# Substitutions in a nanobody against an Aliiruegeria monooxygenase

The target is antibiotic biosynthesis monooxygenase from Aliiruegeria: MKPPVYSLVDFKVRTEKLGYARRRMRKAEQFARSKPGVLQFHFLQDHADPTVFTGYGIFASNDDLDSYRSSMQEMSENDSEFNDMLDPKLPMSVRVLDRI

The starting nanobody, numbered sequentially along its chain, is: QVQLVESGGGLVQVGGSLRLSCVVSGSIFLFANVGWYRQAPGKRREMVADIKVNGRTNYAGSVKGRFTISRDNAKKTSYLQMNNVKPEDTGVYYCRLGFGRTYWGQGTQVTVSS

In silico complex, binder last:
């Protein structure tokens, strides 16, 4: 039995897009949780800066993480408003983590 | 700011091999499909190969069996291994990222000589 894989994805949303972003992230969260090998997934909003978000996920394997990312790519493929919501002042960052 | 930098182009003899690299400067790479395209003088830019986020690949018929696309997520890099090159493989090679929008590199020249 292999240990699960943890992922943190930080990003910033343009202030004027916060309403859209919260609705979009709720849908994306439900979608992620429906996928095989997604053990836990939350979109979290930074306590101090409401424009900063973290996608927190726990996956059964690296293959499941890759499948999840592929699904997110497909979900974003024709969604120009999703791309427009991202604020480049904090570029997307990703950490893949192992439990100690 | 996402930047794509292709490298590895140059002069190669017919039947030879060359490996192209596309280095991406942002974590968006981890969520993006990667494509390699080429353009010969006077022709349209055409797809050569692509690799999905999950590692599945697709090739143009003209390069199938000779070219191999790969990705290294740790290095945020895609490779195009070109084997048994032909004169018709000459052109500028571009990498493309797709996630929400399309990002293009500046290209690297490949010239096949006899």

All structures and binding effects here are predicted by computation rather than measured in a laboratory.

## G98Q and Y103F

Do G98Q and Y103F leave the target bound more firmly than the starting nanobody does? Yes, more firmly, the prediction says, and this mutant becomes the template, the design on which further substitutions are made.

In CDR3, Q98 keeps glycine's backbone hydrogen bond to target Q73, while F103 loses tyrosine's faint contact with target N83. Binder G100 gains a backbone hydrogen bond to target S76. Glutamine, being less flexible than glycine, may steady the loop, although this pair cannot separate the two substitutions.

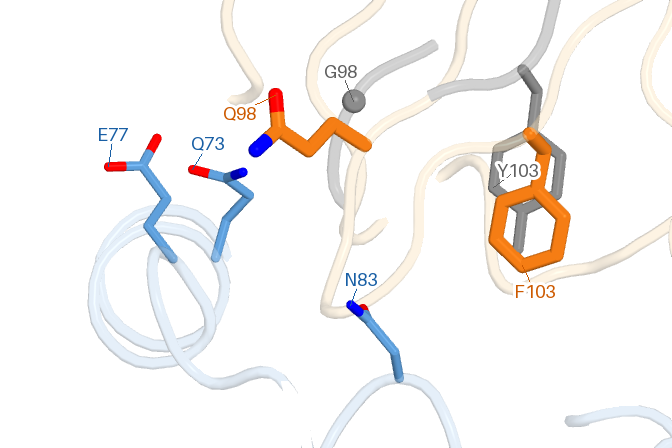
G98Q and Y103F are shown with old side chains in gray, new ones in orange, and target Q73, E77 and N83 in blue. Only one of the repeated predictions is pictured each time, with dashes for its possible hydrogen bonds; the description keeps to bonds found in a majority of the models.

## F99Y and G100I

Does the F99Y and G100I mutant bind more tightly than the template? No; predicted binding is far weaker.

In the template's CDR3, F99 rests against target M72, Q73, S76 and F82, and the G100 backbone hydrogen-bonds to target S76 and N83. The mutant cannot be placed reliably on the target. Branched isoleucine may crowd a spot where glycine lets the backbone approach closely.

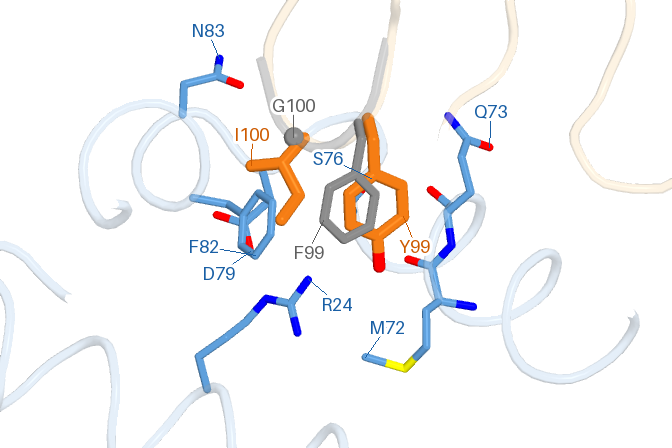
F99Y and G100I are overlaid on the template's pose near target M72, Q73, S76, F82 and N83.

## N33H and G100Q

If N33H and G100Q are made, does binding suffer? Yes, it is predicted to suffer badly.

N33 in CDR1 lies against target Q73 and hydrogen-bonds to it, while binder G100 supplies backbone bonds to target S76 and N83. No trustworthy pose emerges for the mutant. Both replacements can form hydrogen bonds, so their larger size is a plausible problem.

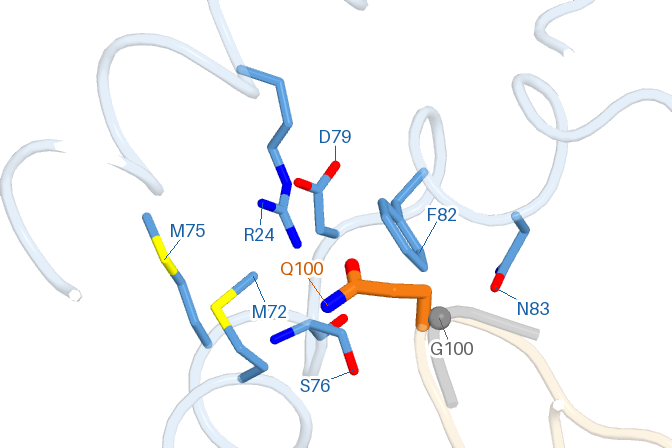
G100Q is overlaid on the template's pose near target S76, D79, F82 and N83.

## A32Y and V53D

Is the target held more firmly with A32Y and V53D? No, far less firmly, according to the prediction.

A32 in CDR1 only grazes target Q73, whereas V53 in CDR2 sits against R69, S70 and Q73 on a target helix. The mutant's placement is uncertain. Aspartate may pay a price for shedding water there, or tyrosine may not fit in alanine's space.

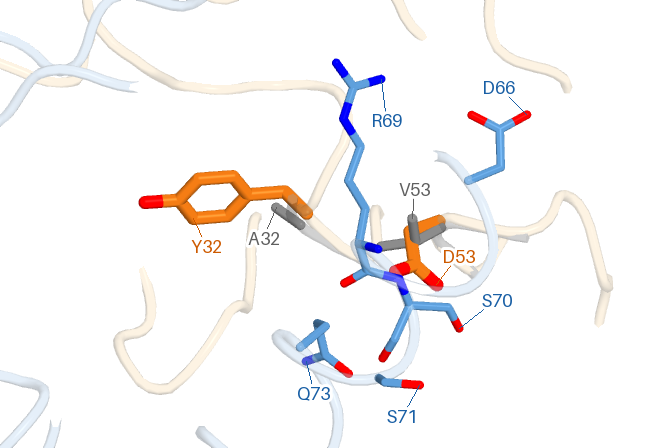
A32Y and V53D are overlaid on the template's pose near target R69, S70 and Q73.

## V53E and R101L

Does the mutant with V53E and R101L bind more tightly? No; computed binding is much weaker.

These substitutions replace the valine lying against target R69, S70 and Q73, and a CDR3 arginine that contacts target N83 and bonds to it through the backbone. Without a dependable pose, the cause stays open. Still, both acidic replacements at binder position 53 occur in poor mutants, despite the positive charge of target R69.

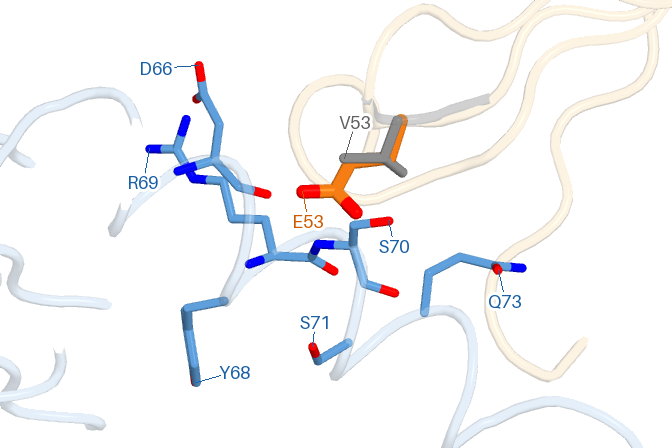
V53E is overlaid on the template's pose near target D66, R69, S70 and Q73.

## G55R

Does binding suffer if G55R is made? No, predicted binding actually improves, and R55 joins the template.

G55 in CDR2 has no lasting contact with the target, but arginine reaches just far enough to brush target D66. Attraction between their opposite charges probably helps, since it does not require tight packing.

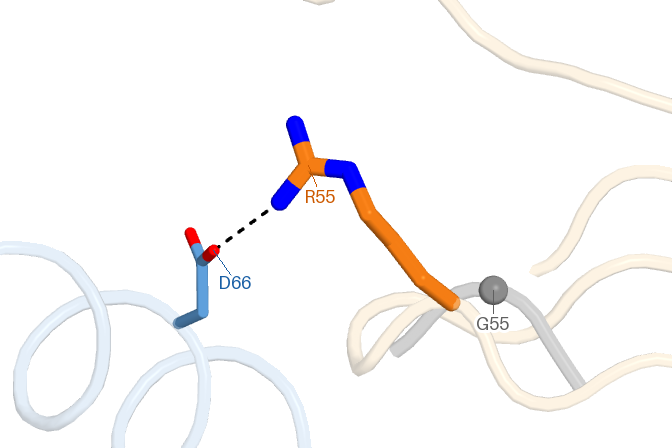
G55R is shown with target D66.

## R101G and F103Y

Do R101G and F103Y give a firmer hold on the target? No, the modelled hold is about as firm, and the template stays.

Glycine at binder position 101 keeps only a trace of arginine's contact with target N83, while the Y103 side chain gains a hydrogen bond to that residue. These CDR3 changes may offset each other, or both may matter little.

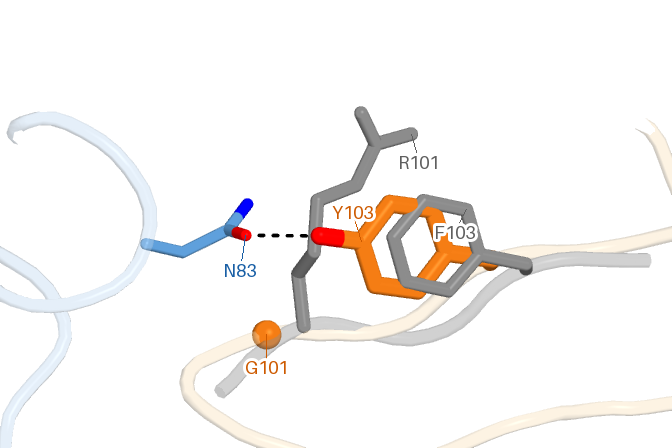
R101G and F103Y are shown with target N83.

## F31V and G100I

Is binding tighter with F31V and G100I? No; it is predicted to be far weaker.

The F31 ring in CDR1 nestles among target V9, R69, M72 and M92, a largely hydrophobic patch, and binder G100 makes its backbone bond to target S76. The mutant finds no convincing pose. Valine is probably too short to fill the patch, but G100I appears in an earlier poor mutant and could explain the loss alone.

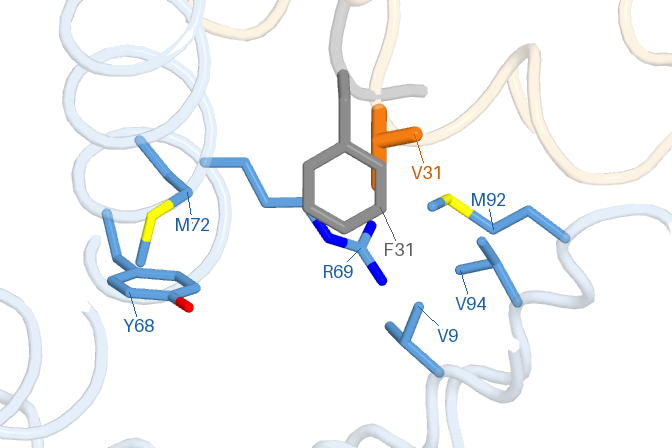
F31V is shown with target V9, R69, M72 and M92.

## A32Q and N54L

If A32Q and N54L are introduced, does binding suffer? Yes, severely, in the prediction.

Binder A32 and N54 only skim target Q73 and S70, respectively, and the mutant has no reliable placement. Such light contacts do not explain so large a loss. Both mutants that enlarge A32 fare badly, which may reflect limited room, but neither isolates that change.

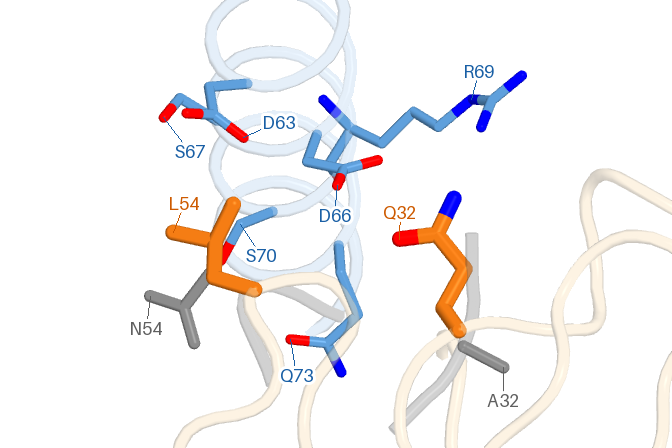
A32Q and N54L are overlaid on the template's pose near target D66, S70 and Q73.

## R55T

Does R55T leave the target bound more firmly? No, less firmly, by the computed result.

The binder's arginine lightly touches target D66, whereas the short, neutral threonine makes no persistent contact. Arginine now outperforms both glycine and threonine, supporting the inference that reach and positive charge are useful here.

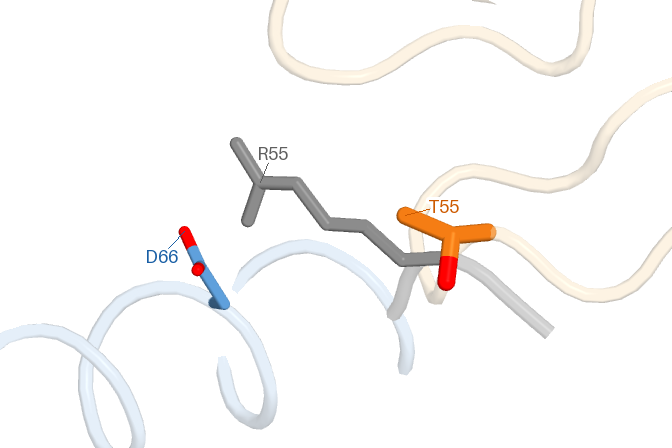
R55T is shown with target D66.

## N33Y and G100R

Does the N33Y and G100R mutant bind more tightly than the template? No; expected binding is far weaker.

Bulky side chains replace the asparagine bonded to target Q73 and the glycine whose backbone bonds to target S76, and the pose becomes uncertain. Isoleucine, glutamine and arginine at binder position 100 all accompany large losses. This suggests a need for glycine, although each comes with a second substitution.

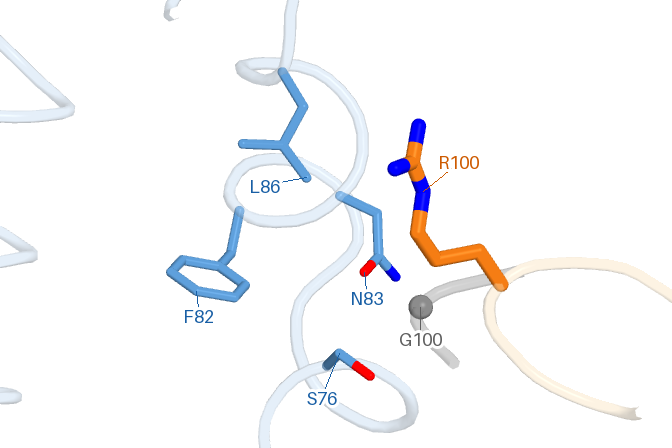
G100R is shown with target S76, F82, N83 and L86.

## F103Y

Does binding suffer with F103Y alone? No, it is predicted to hold steady, and the template keeps F103.

The binder's phenylalanine grazes target N83, and tyrosine here has no stable contact. The hydrogen bond seen alongside R101G does not recur. The hydroxyl seems unimportant, pointing to G98Q as the likelier source of the first mutant's gain.

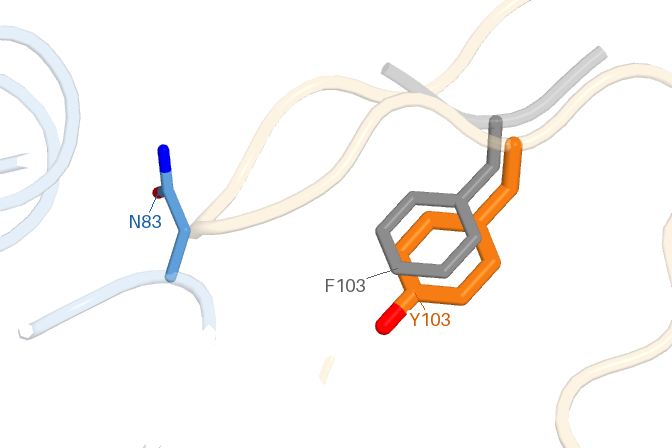
F103Y is shown with target N83.

## S27T and L30A

Is the target bound more firmly after S27T and L30A? No, much less firmly, the model indicates.

In CDR1, S27 lies along target M92, S93 and V94, where a loop enters a strand, and L30 spans target R69 and V94. The mutant cannot be positioned with confidence. Alanine may sacrifice leucine's hydrophobic packing, or threonine's extra methyl group may crowd the strand.

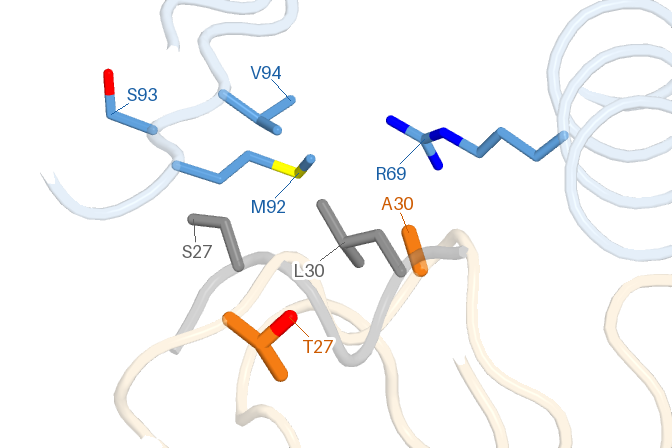
S27T and L30A are overlaid on the template's pose near target R69, M92, S93 and V94.

## S27A

Does the S27A mutant bind more tightly? No, predicted binding is essentially unchanged, so S27 stays.

Alanine preserves serine's contacts with target M92, S93 and V94. The hydroxyl therefore appears dispensable, and either small side chain seems to fit. Whether threonine is tolerated remains unresolved.

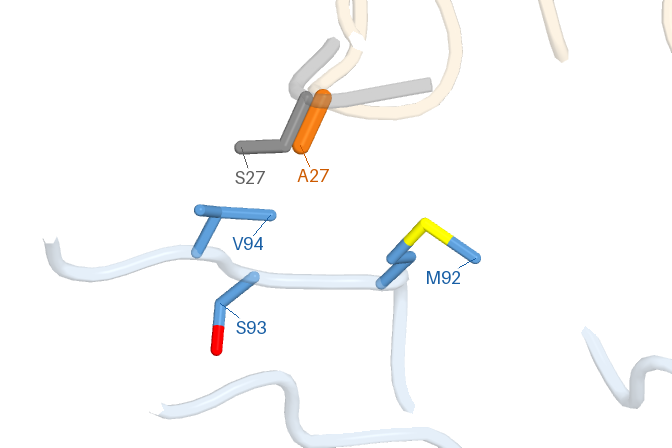
S27A is shown with target M92, S93 and V94.

## V53A and F99Y

If V53A and F99Y are made, does binding suffer? No, predicted binding improves greatly, and both substitutions enter the template.

Binder A53 keeps valine's contacts with target R69 and S70 but lets go of Q73. Binder Y99 meets target Q73, S76 and F82 as before, plus M72, which phenylalanine also reaches in some models. Elsewhere, binder F31 gains contact with target Y68. A smaller residue at position 53 may let the nanobody settle better against the helix. The gain also makes G100I the likelier culprit in the earlier F99Y mutant.

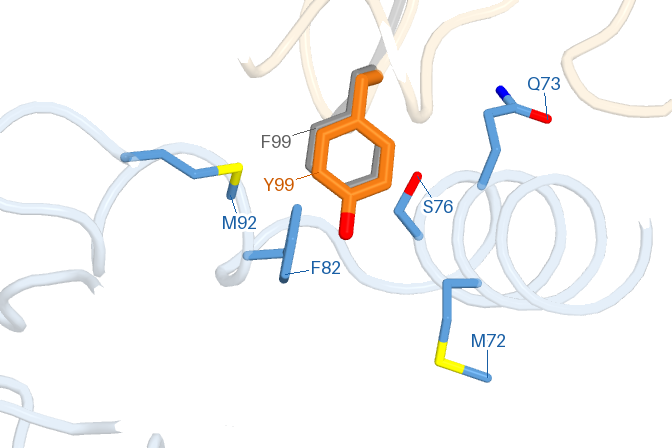
F99Y is shown with target M72, Q73, S76 and F82.

## N58K and Y99F

Do N58K and Y99F leave the target more firmly bound? No, about as firmly in the prediction, and neither is kept.

Position 58 in CDR2 makes no lasting target contact as asparagine or lysine. Binder F99 matches tyrosine's contacts with target M72, Q73, S76 and F82, so the ring seems to matter more than the hydroxyl. That suggests V53A drives the preceding gain, though it is never tested alone.

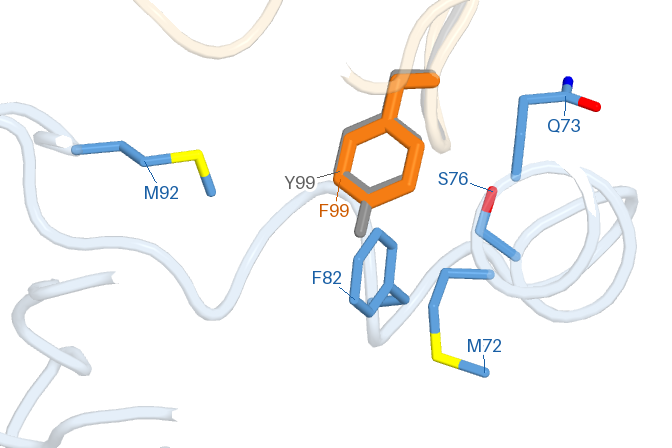
Y99F is shown with target M72, Q73, S76 and F82.

## Q98G

Does the Q98G mutant bind more tightly than the template? No; computed binding is far weaker.

Both residues make the backbone hydrogen bond to target Q73, so the contacts do not account for the difference. This single substitution does isolate the value of Q98. Glycine may leave CDR3 more mobile and thus costlier to fix in its bound shape.

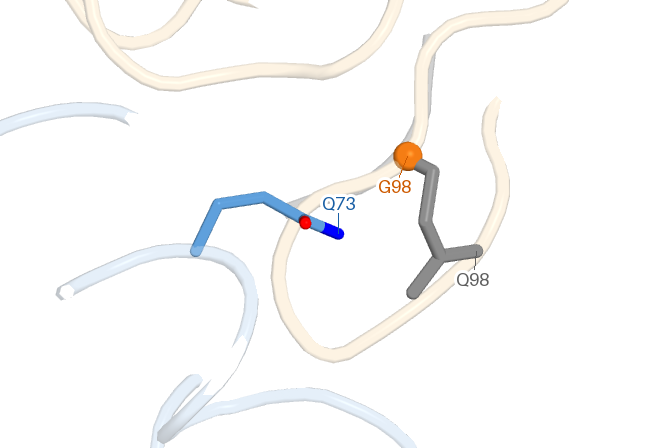
Q98G is shown with target Q73.

## N33S

Does binding suffer if N33S is made? Yes, it is predicted to suffer, and N33 stays.

Serine loses asparagine's hydrogen bond to target Q73 and scarcely reaches that residue. Binder Y99 also loses contact with target S76. Serine appears too short, while the histidine and tyrosine in earlier paired mutants may be too large.

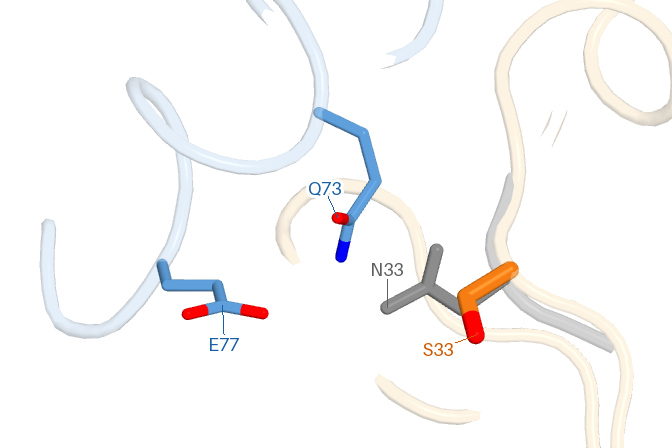
N33S is shown with target Q73 and E77.

## What the predictions favor

The best design carries V53A, G55R, G98Q, F99Y and Y103F. It has a confidently modelled interface and is predicted to bind far better than the starting nanobody.

Its sequence is: QVQLVESGGGLVQVGGSLRLSCVVSGSIFLFANVGWYRQAPGKRREMVADIKANRRTNYAGSVKGRFTISRDNAKKTSYLQMNNVKPEDTGVYYCRLQYGRTFWGQGTQVTVSS

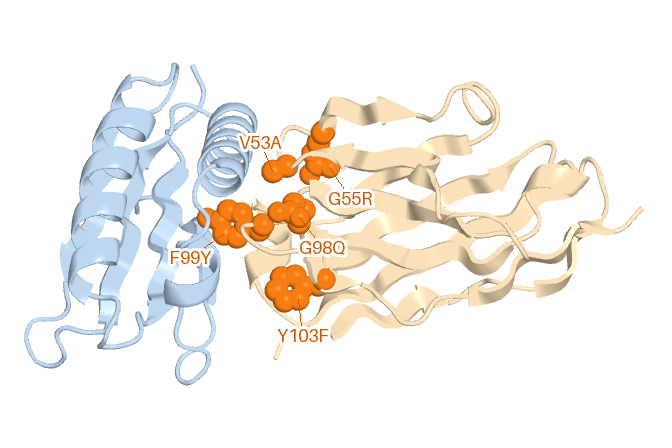
The final complex shows the target in pale blue and the binder in pale orange, with side chains that differ from the start as orange spheres.

In CDR1, the predictions favor keeping hydrophobic L30 and F31, which together cover target V9, Y68, R69, M72, M92 and V94. Binder position 27 accepts serine or alanine, and N33 supplies an amide that bonds to target Q73. In CDR2, they favor a small, uncharged residue at 53 against target R69 and S70, and arginine at 55, which forms a salt bridge with target D66 in the final model.

In CDR3, they favor glutamine over glycine at 98, phenylalanine or tyrosine at 99, and glycine at 100. Backbone hydrogen bonds tie binder Q98, G100 and R101 to target Q73, S76 and N83, respectively. Binder positions 58 and 103 seem tolerant of the changes tried.

The clearest substitutions to avoid are Q98G, N33S and R55T. With less certainty, because the evidence comes from pairs, the predictions also discourage an acidic residue at binder position 53, leucine at 54, smaller side chains at 30 or 31, and added bulk at 32, 33 or 100.